# Substitutions in a minibinder against a Nocardioides fibronectin type III domain-containing protein

The target was a fibronectin type III domain-containing protein from Nocardioides.

Target sequence: MNSLKKAALGAGVTLMAAGGSLFAVPAAHAAPAPVGSVVANRTEPGVCTVRWTYGPTDVFFDLKETDLYTGEVRNAVYAGTVRRAVFTFRNGTHRFRYAVRVSKGGEVSTWKSDICEKA

Starting minibinder sequence: MEKIVKYKVKIDENVLTLIDENGETLEFHLVPEEAKEFKEILGGKEVEVEFKESALKDPEKFLKELKKLLKKINKQ

Predicted complex (target, then binder):
Amino acid sequence: MNSLKKAALGAGVTLMAAGGSLFAVPAAHAAPAPVGSVVANRTEPGVCTVRWTYGPTDVFFDLKETDLYTGEVRNAVYAGTVRRAVFTFRNGTHRFRYAVRVSKGGEVSTWKSDICEKA
Amino acid sequence: MEKIVKYKVKIDENVLTLIDENGETLEFHLVPEEAKEFKEILGGKEVEVEFKESALKDPEKFLKELKKLLKKINKQ
Repeated sequence: MNSLKKAALGAGVTLMAAGGSLFAVPAAHAAPAPVGSVVANRTEPGVCTVRWTYGPTDVFFDLKETDLYTGEVRNAVYAGTVRRAVFTFRNGTHRFRYAVRVSKGGEVSTWKSDICEKA
Repeated sequence: MEKIVKYKVKIDENVLTLIDENGETLEFHLVPEEAKEFKEILGGKEVEVEFKESALKDPEKFLKELKKLLKKINKQ
């Protein structure tokens, strides 16, 4: 149920129309390499700090929090210079999985994840 | 025909937030320079925009297109 995609008001639809443009479409884009590691630690009550390793910075990171008891998902996108994210949550007795993947040029890596320690 | 979705767009500090019609959010945590650009364009306002659902697949391209769109709105 977690569709995070909406738009609205003031300026029309942004179209990628290139009616007069000619460009070569590669047969396949190489997916970016996945992050090296992901570590999620409960740093205080109701707070998980997620850290990952990656070399390049000219990417974005997708983060996915999954509540392991309810199945609810939260998503966030982080600039490619970021290596740490902090998540707060209301259900302090629940366990959460945090997954990170790399996004570049419309391609994504596989996910890498860790379960945040409980208090 | 691809699905068009509506978002309210706002920025606070370095976080650009898209809010859908159900109140669910997607946060983009930006570098300070890009966040400053969005703050200047938005001027403290919440602006509604429409995008193809697939546009969010590529964050870099999406943010560039969003910036262009918001600047057009702000010209008025």

Every structure and outcome described here came from computation, and none from measurement.

## Leu63→Phe and Glu65→His

Against the target, the design with Leu63→Phe and Glu65→His was predicted to perform far worse than its parent, the starting minibinder. In the binder's third helix, Leu63 had rested against target Phe60, while Glu65 had made no lasting contact. The variant could not be placed reliably on the target. A rigid aromatic ring may have fitted poorly where leucine met Phe60, although the two substitutions were not separated. Neither was kept.

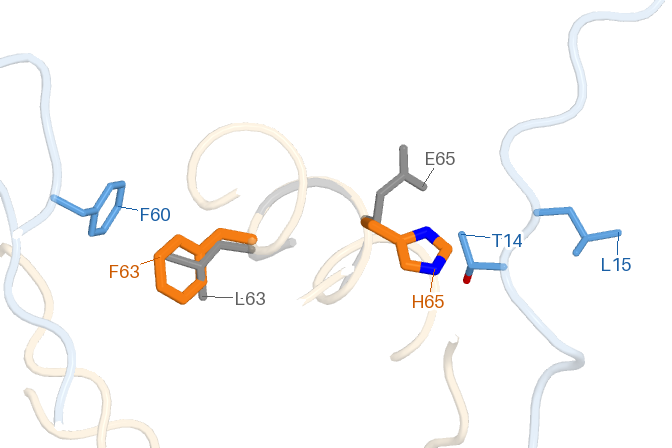
Leu63→Phe and Glu65→His laid onto the parent's pose near target Thr14, Leu15 and Phe60, with old side chains in gray, new ones in orange and target residues in blue. Throughout, dashed lines are the polar contacts of just the one model drawn; the text follows the consensus of the predictions, so the two can differ.

## Tyr7→Trp and Leu26→Tyr

Tyr7→Trp with Leu26→Tyr gave a far worse predicted binder. Leu26, in the binder's third strand, had lain against target Asn75 and Ala76. Tyrosine there only grazed Asn75, and the binder shifted. Binder position 7, in the first strand, had no steady target contact with either side chain. The lost packing at position 26 was a plausible cause, though tryptophan may also have disturbed the fold. The parent was retained.

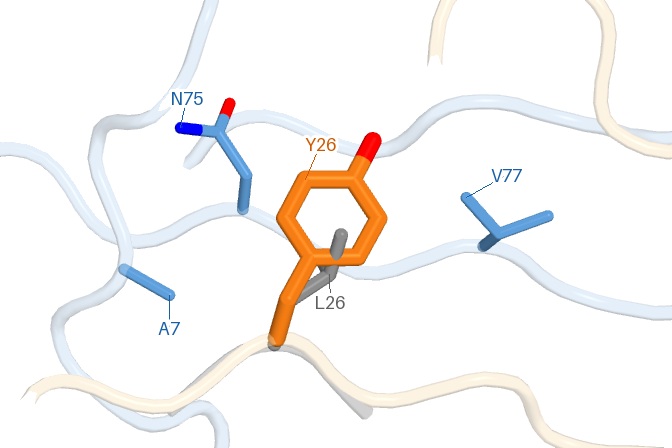
Leu26→Tyr near target Ala7, Asn75 and Val77, with the parent laid onto the new pose.

## Leu30→Tyr and Glu60→Arg

Leu30→Tyr and Glu60→Arg, when placed in the parent, appeared highly unfavorable to predicted binding. The binder's loop residue Leu30 had only brushed target Ala79, whereas its Glu60, in the third helix, had leaned on target Phe60. No dependable complex emerged for the variant. Arginine both lengthened the side chain and reversed its charge, which may have upset that contact, but the tyrosine could also have contributed. Both were dropped.

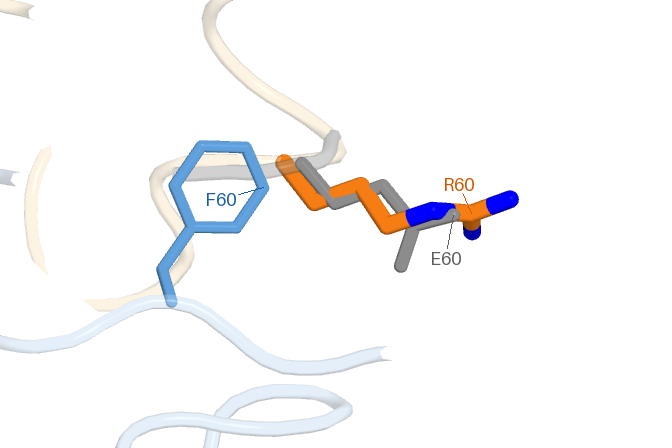
Glu60→Arg beside target Phe60, with the variant laid onto the parent's pose.

## Glu48→Phe

Next to the parent, the Glu48→Phe design was predicted to bind far worse, and it was discarded. Neither side chain at this site in the binder's fourth strand made steady contact with the target, yet the binder moved. The contacts did not explain the loss.

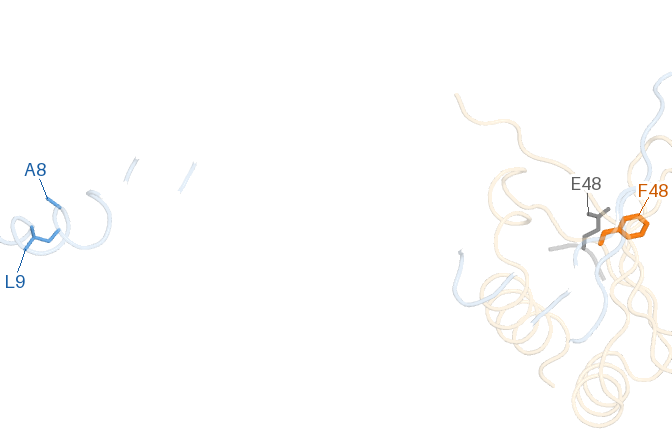
Glu48→Phe with target Ala8 and Leu9.

## Glu60→Val and Lys61→Ser

When Glu60→Val and Lys61→Ser were introduced, modelled binding was greatly weakened. Binder Glu60 had touched target Phe60, while the adjacent Lys61 had no regular partner on the target. The variant found no well-defined binding position. Valine and serine both favor helices less than the residues they replaced, so the third helix may have become a poorer support for the interface. The pair was not carried forward.

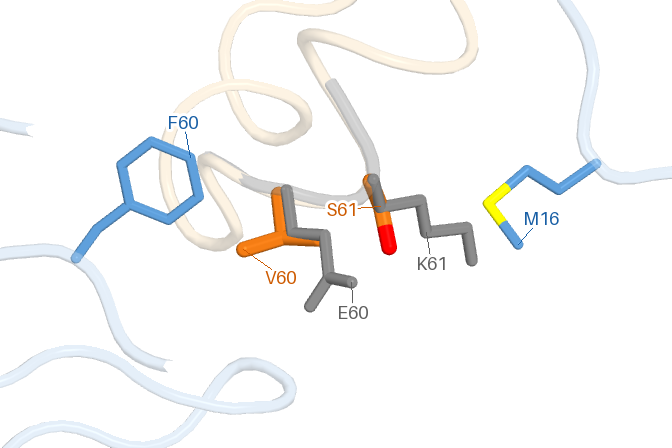
Glu60→Val and Lys61→Ser laid onto the parent's pose near target Met16 and Phe60.

## Phe28→Ala

The affinity of the Phe28→Ala design was expected to sink far below the parent's. Phe28, in the binder's third strand, had covered target Val77, and with alanine there the complex could no longer be modelled with confidence. This single substitution suggested that a large hydrophobic side chain was needed, whether to bury the valine, to brace the binder's own strand, or both. Phenylalanine stayed.

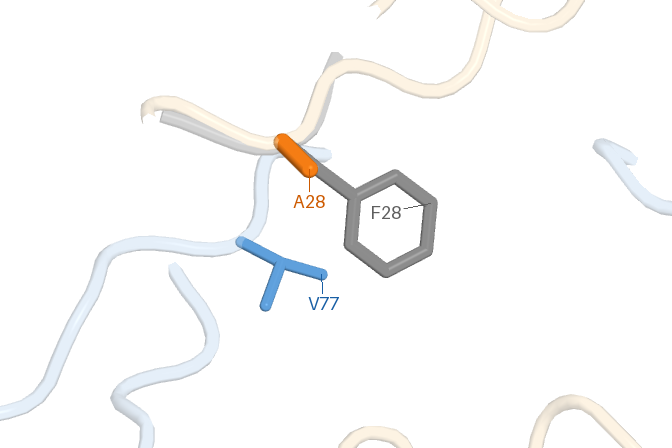
Phe28→Ala beside target Val77, with the variant laid onto the parent's pose.

## Asp58→Tyr and Glu60→Val

The design with Asp58→Tyr and Glu60→Val performed far worse than the parent in the predictions. From a binder loop, Asp58 had nestled against target Gly106 and hydrogen-bonded to its backbone, while binder Glu60 had met target Phe60. The variant's placement was uncertain. A short carboxylate suits the exposed backbone of a glycine loop, and tyrosine probably could not reproduce that geometry. However, Glu60→Val had also appeared in an earlier large loss, so the blame could not be assigned. Neither was adopted.

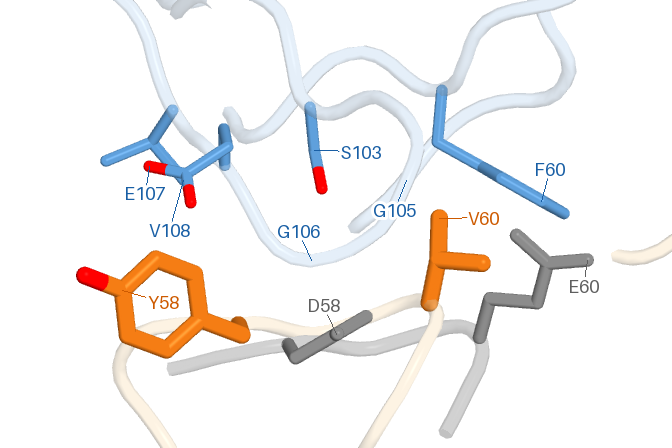
Asp58→Tyr and Glu60→Val with target Phe60, Ser103, Gly105 and Gly106.

## Glu24→Leu and Glu27→Gln

Glu24→Leu with Glu27→Gln yielded a worse predicted binder, and the parent stood. Both sites lay in the binder's third strand. Position 24 made no steady contact before or after, and Gln27 preserved the main-chain hydrogen bonding of Glu27 to target Val77, as a side-chain change often allows. The binder lost negative charge and shifted, but no lost contact at either site accounted for the decline.

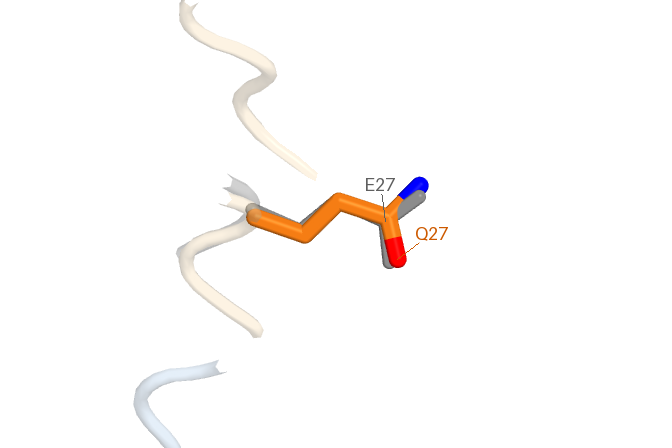
Glu27→Gln, with no target residue close enough to be drawn.

## Val31→Ile and Val47→Ile

In the models, Val31→Ile and Val47→Ile together seemed strongly unfavorable to binding. Binder loop residue 31 skimmed target Ala79 and Thr81 with either side chain, and residue 47, in the fourth strand, stayed out of steady contact. Each substitution added only a methylene group, yet the binder changed position. The contacts offered no reason for so large an effect, and both valines were retained.

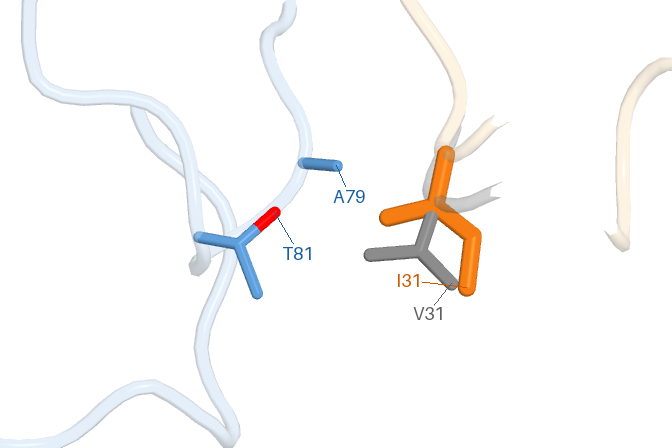
Val31→Ile with target Ala79 and Thr81.

## His29→Ile and Lys57→Gln

Compared with the parent, the design with His29→Ile and Lys57→Gln was computed to bind far worse. His29, in the binder's third strand, had formed main-chain hydrogen bonds with target Val77 and Ala79 and lain against Tyr78. Lys57, in the binder's second helix, had made only glancing contact with target Ser103 and Gly106. No reliable arrangement was found for the variant, which was set aside. The closer involvement of His29 made its replacement the likelier cause, though this design alone could not show that.

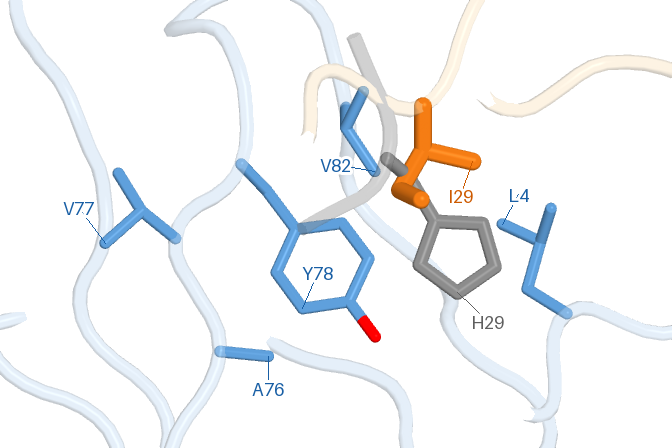
His29→Ile with target Leu4, Ala76, Val77, Tyr78 and Val82.

## Glu21→Gln and His29→Tyr

Introducing Glu21→Gln and His29→Tyr sharply weakened predicted binding. Binder loop residue 21 had no steady target contact in either form. Tyr29 kept the backbone bonds to target Val77 and Ala79 and the contact with Tyr78, and it also reached Ala76. As the binder shifted, its Asp58 gained contact with target Gly105. Added contacts therefore did not ensure a better design. The larger ring may have pushed the binder into a less favorable position, although its effect was not isolated. The parent remained unchanged.

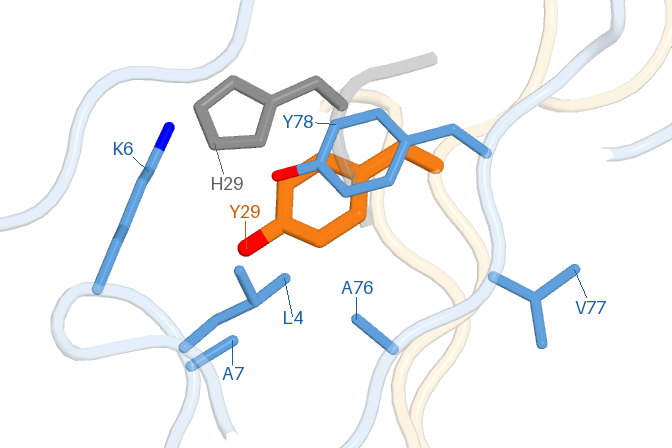
His29→Tyr with target Leu4, Lys6, Ala7, Ala76, Val77 and Tyr78.

## His29→Ile

With His29→Ile alone, predicted affinity fell far below the parent's. Where histidine had joined the binder to target Val77, Tyr78 and Ala79, isoleucine left no trustworthy model of the complex. This substitution was thus sufficient for a large loss without Lys57→Gln. Isoleucine generally suits strands, so the likelier difficulty was that its branched side chain could not replace a compact, flat, polar ring beside Tyr78. Histidine was kept.

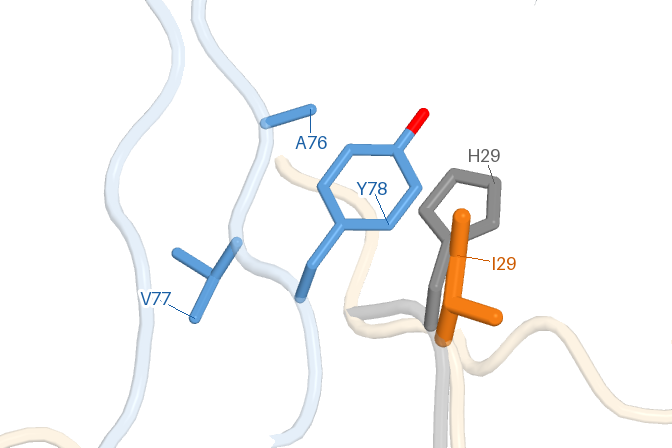
His29→Ile laid onto the parent's pose near target Ala76, Val77 and Tyr78.

## Glu48→Tyr and Glu50→Tyr

Against the target, the design with Glu48→Tyr and Glu50→Tyr was predicted to perform worse than the parent and was not retained. These positions in the binder's fourth strand lacked steady target contacts before and after, though the binder moved. As with Glu48→Phe, replacing surface charge with an aromatic ring accompanied a loss that the contacts left unexplained.

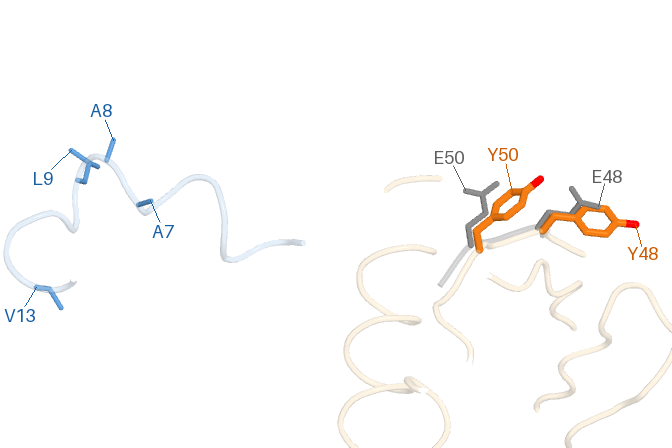
Glu48→Tyr and Glu50→Tyr with target Ala7, Ala8, Leu9 and Val13.

## Ile4→Lys

Ile4→Lys gave a better predicted binder, which became the new parent. Neither isoleucine nor lysine at this site in the binder's first strand engaged the target steadily, but the binder settled differently. Lysine may have suited an exposed site better, or its charge may have acted at a distance. No direct contact explained the gain.

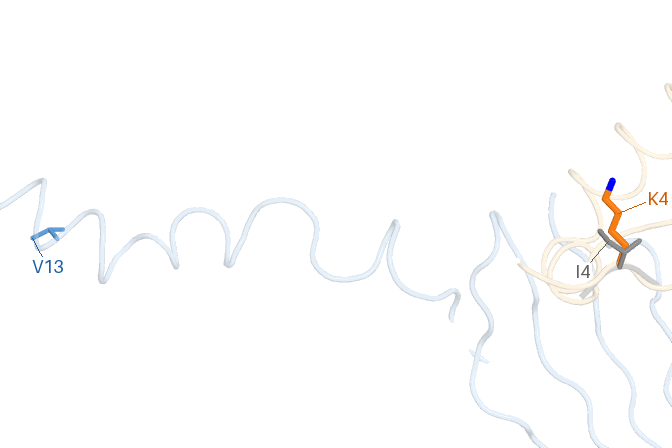
Ile4→Lys with target Val13.

## Val31→Ala and Asn74→Met

Val31→Ala and Asn74→Met, when placed in the parent carrying Lys4, appeared favorable to predicted binding. Binder Val31 had lightly touched target Ala79 and Thr81; alanine kept only the touch on Ala79, and the binder shifted. Position 74, in the binder's third helix, made no steady contact either way. A smaller residue at 31 may have eased the loop's approach, consistent with the loss in the design containing the larger isoleucine, but neither design isolated that position. Both substitutions were carried forward.

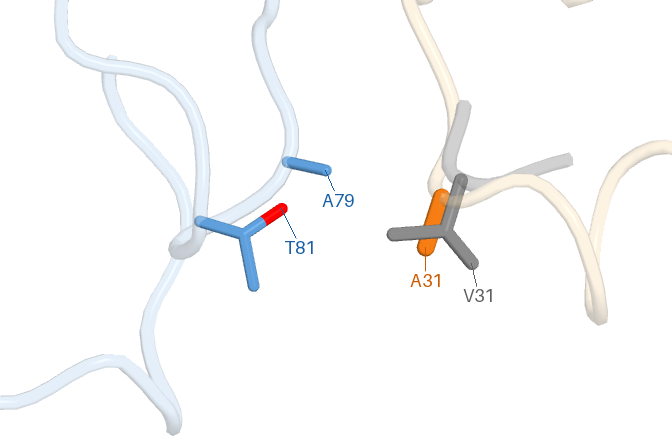
Val31→Ala with target Ala79 and Thr81.

## Lys61→Val

Next to the updated parent, the Lys61→Val design was predicted to bind about equally well. Although position 61 lay among interface residues in the binder's third helix, neither side chain held a contact with the target, which probably accounted for the tolerance. The parent kept its lysine.

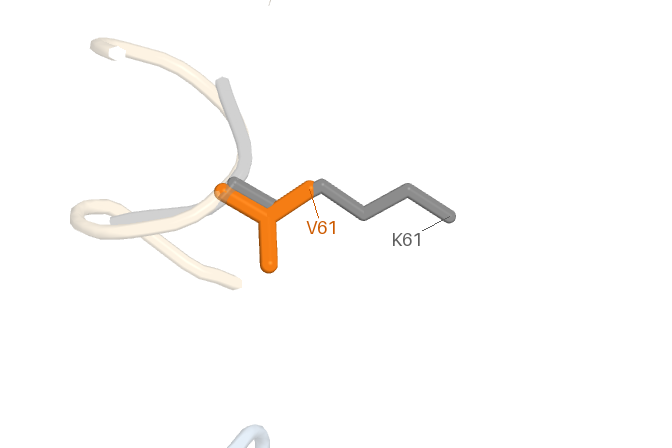
Lys61→Val, with the parent laid onto the new pose and no target residue close enough to be drawn.

## Leu63→Tyr

When Leu63→Tyr was introduced, computed binding was greatly weakened. Binder Leu63 had still rested on target Phe60, and with tyrosine the binder had no clear placement. The result echoed the design containing Leu63→Phe, this time without an accompanying substitution. Together they suggested that the space between the helix and Phe60 accommodated leucine but not a bulkier aromatic ring. Leucine was retained.

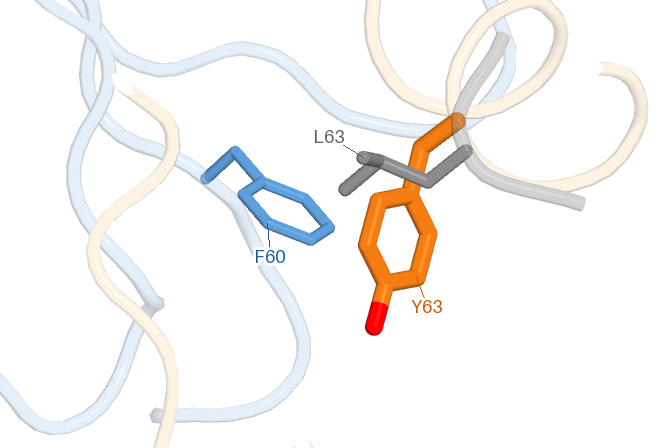
Leu63→Tyr beside target Phe60, with the variant laid onto the parent's pose.

## His29→Ile in the updated parent

With His29→Ile, affinity was expected to drop far below that of the updated parent. In this parent, binder His29 made a hydrogen bond to target Tyr78 in addition to lying against it and pairing with the backbone of Val77 and Ala79. Isoleucine, whose side chain cannot hydrogen-bond, again gave no convincing complex and was rejected. The gains made elsewhere had evidently not relieved the dependence on this histidine.

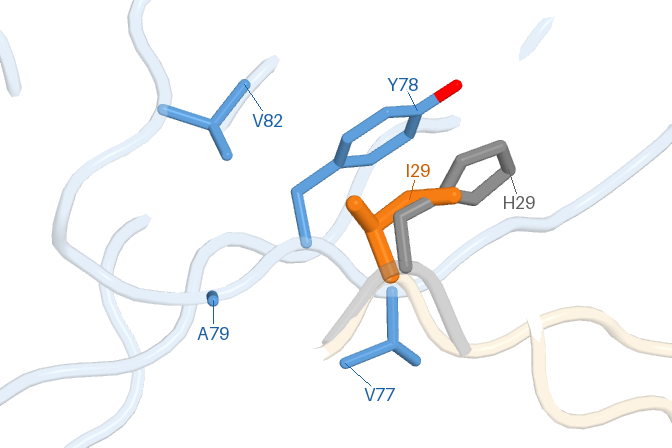
His29→Ile laid onto the parent's pose near target Val77, Tyr78, Ala79 and Val82.

## The final design: Ile4→Lys, Val31→Ala and Asn74→Met

The best design combined Ile4→Lys, Val31→Ala and Asn74→Met. It was predicted to bind far better than the starting minibinder, and its interface was modelled with confidence.

Final sequence: MEKKVKYKVKIDENVLTLIDENGETLEFHLAPEEAKEFKEILGGKEVEVEFKESALKDPEKFLKELKKLLKKIMKQ

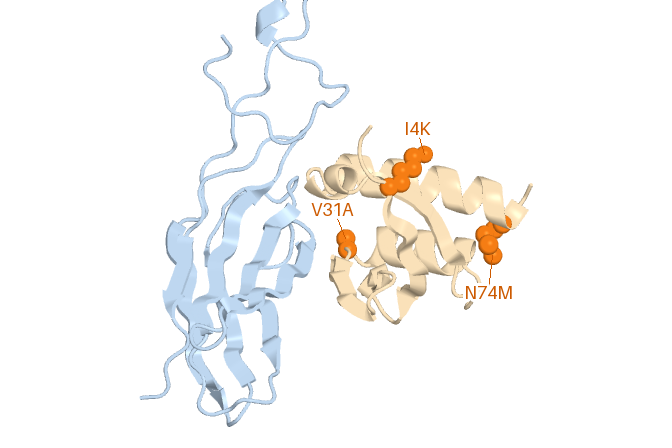
The final complex, with the target in pale blue, the binder in pale orange and the side chains from Ile4→Lys, Val31→Ala and Asn74→Met as orange spheres.

## What the predictions favored

The predictions favored a binder whose strand residues 26 to 29 ran alongside target Asn75 to Ala79, with Glu27 and His29 supplying backbone hydrogen bonds. The preferred side chains were leucine at 26 against target Asn75 and Ala76, a large hydrophobic ring at 28 over Val77, and the small polar ring of histidine at 29 beside Tyr78.

A second patch placed the short, polar Asp58 of the binder at the backbone of target Gly106 and gathered binder Pro59, Glu60 and the aliphatic Leu63 around target Phe60. Pro59, which also met target Val77 and Ser103, was never varied.

The clearest interface changes to avoid were alanine at 28, isoleucine at 29 and tyrosine at 63. Evidence against replacing Leu26, Asp58 or Glu60 came only from paired substitutions. Outside these patches, designs with an aromatic residue at binder position 48 also fared poorly. The predicted gains came with both patches intact, from lysine at position 4 and from alanine at 31 together with methionine at 74, none of which formed a new steady contact with the target.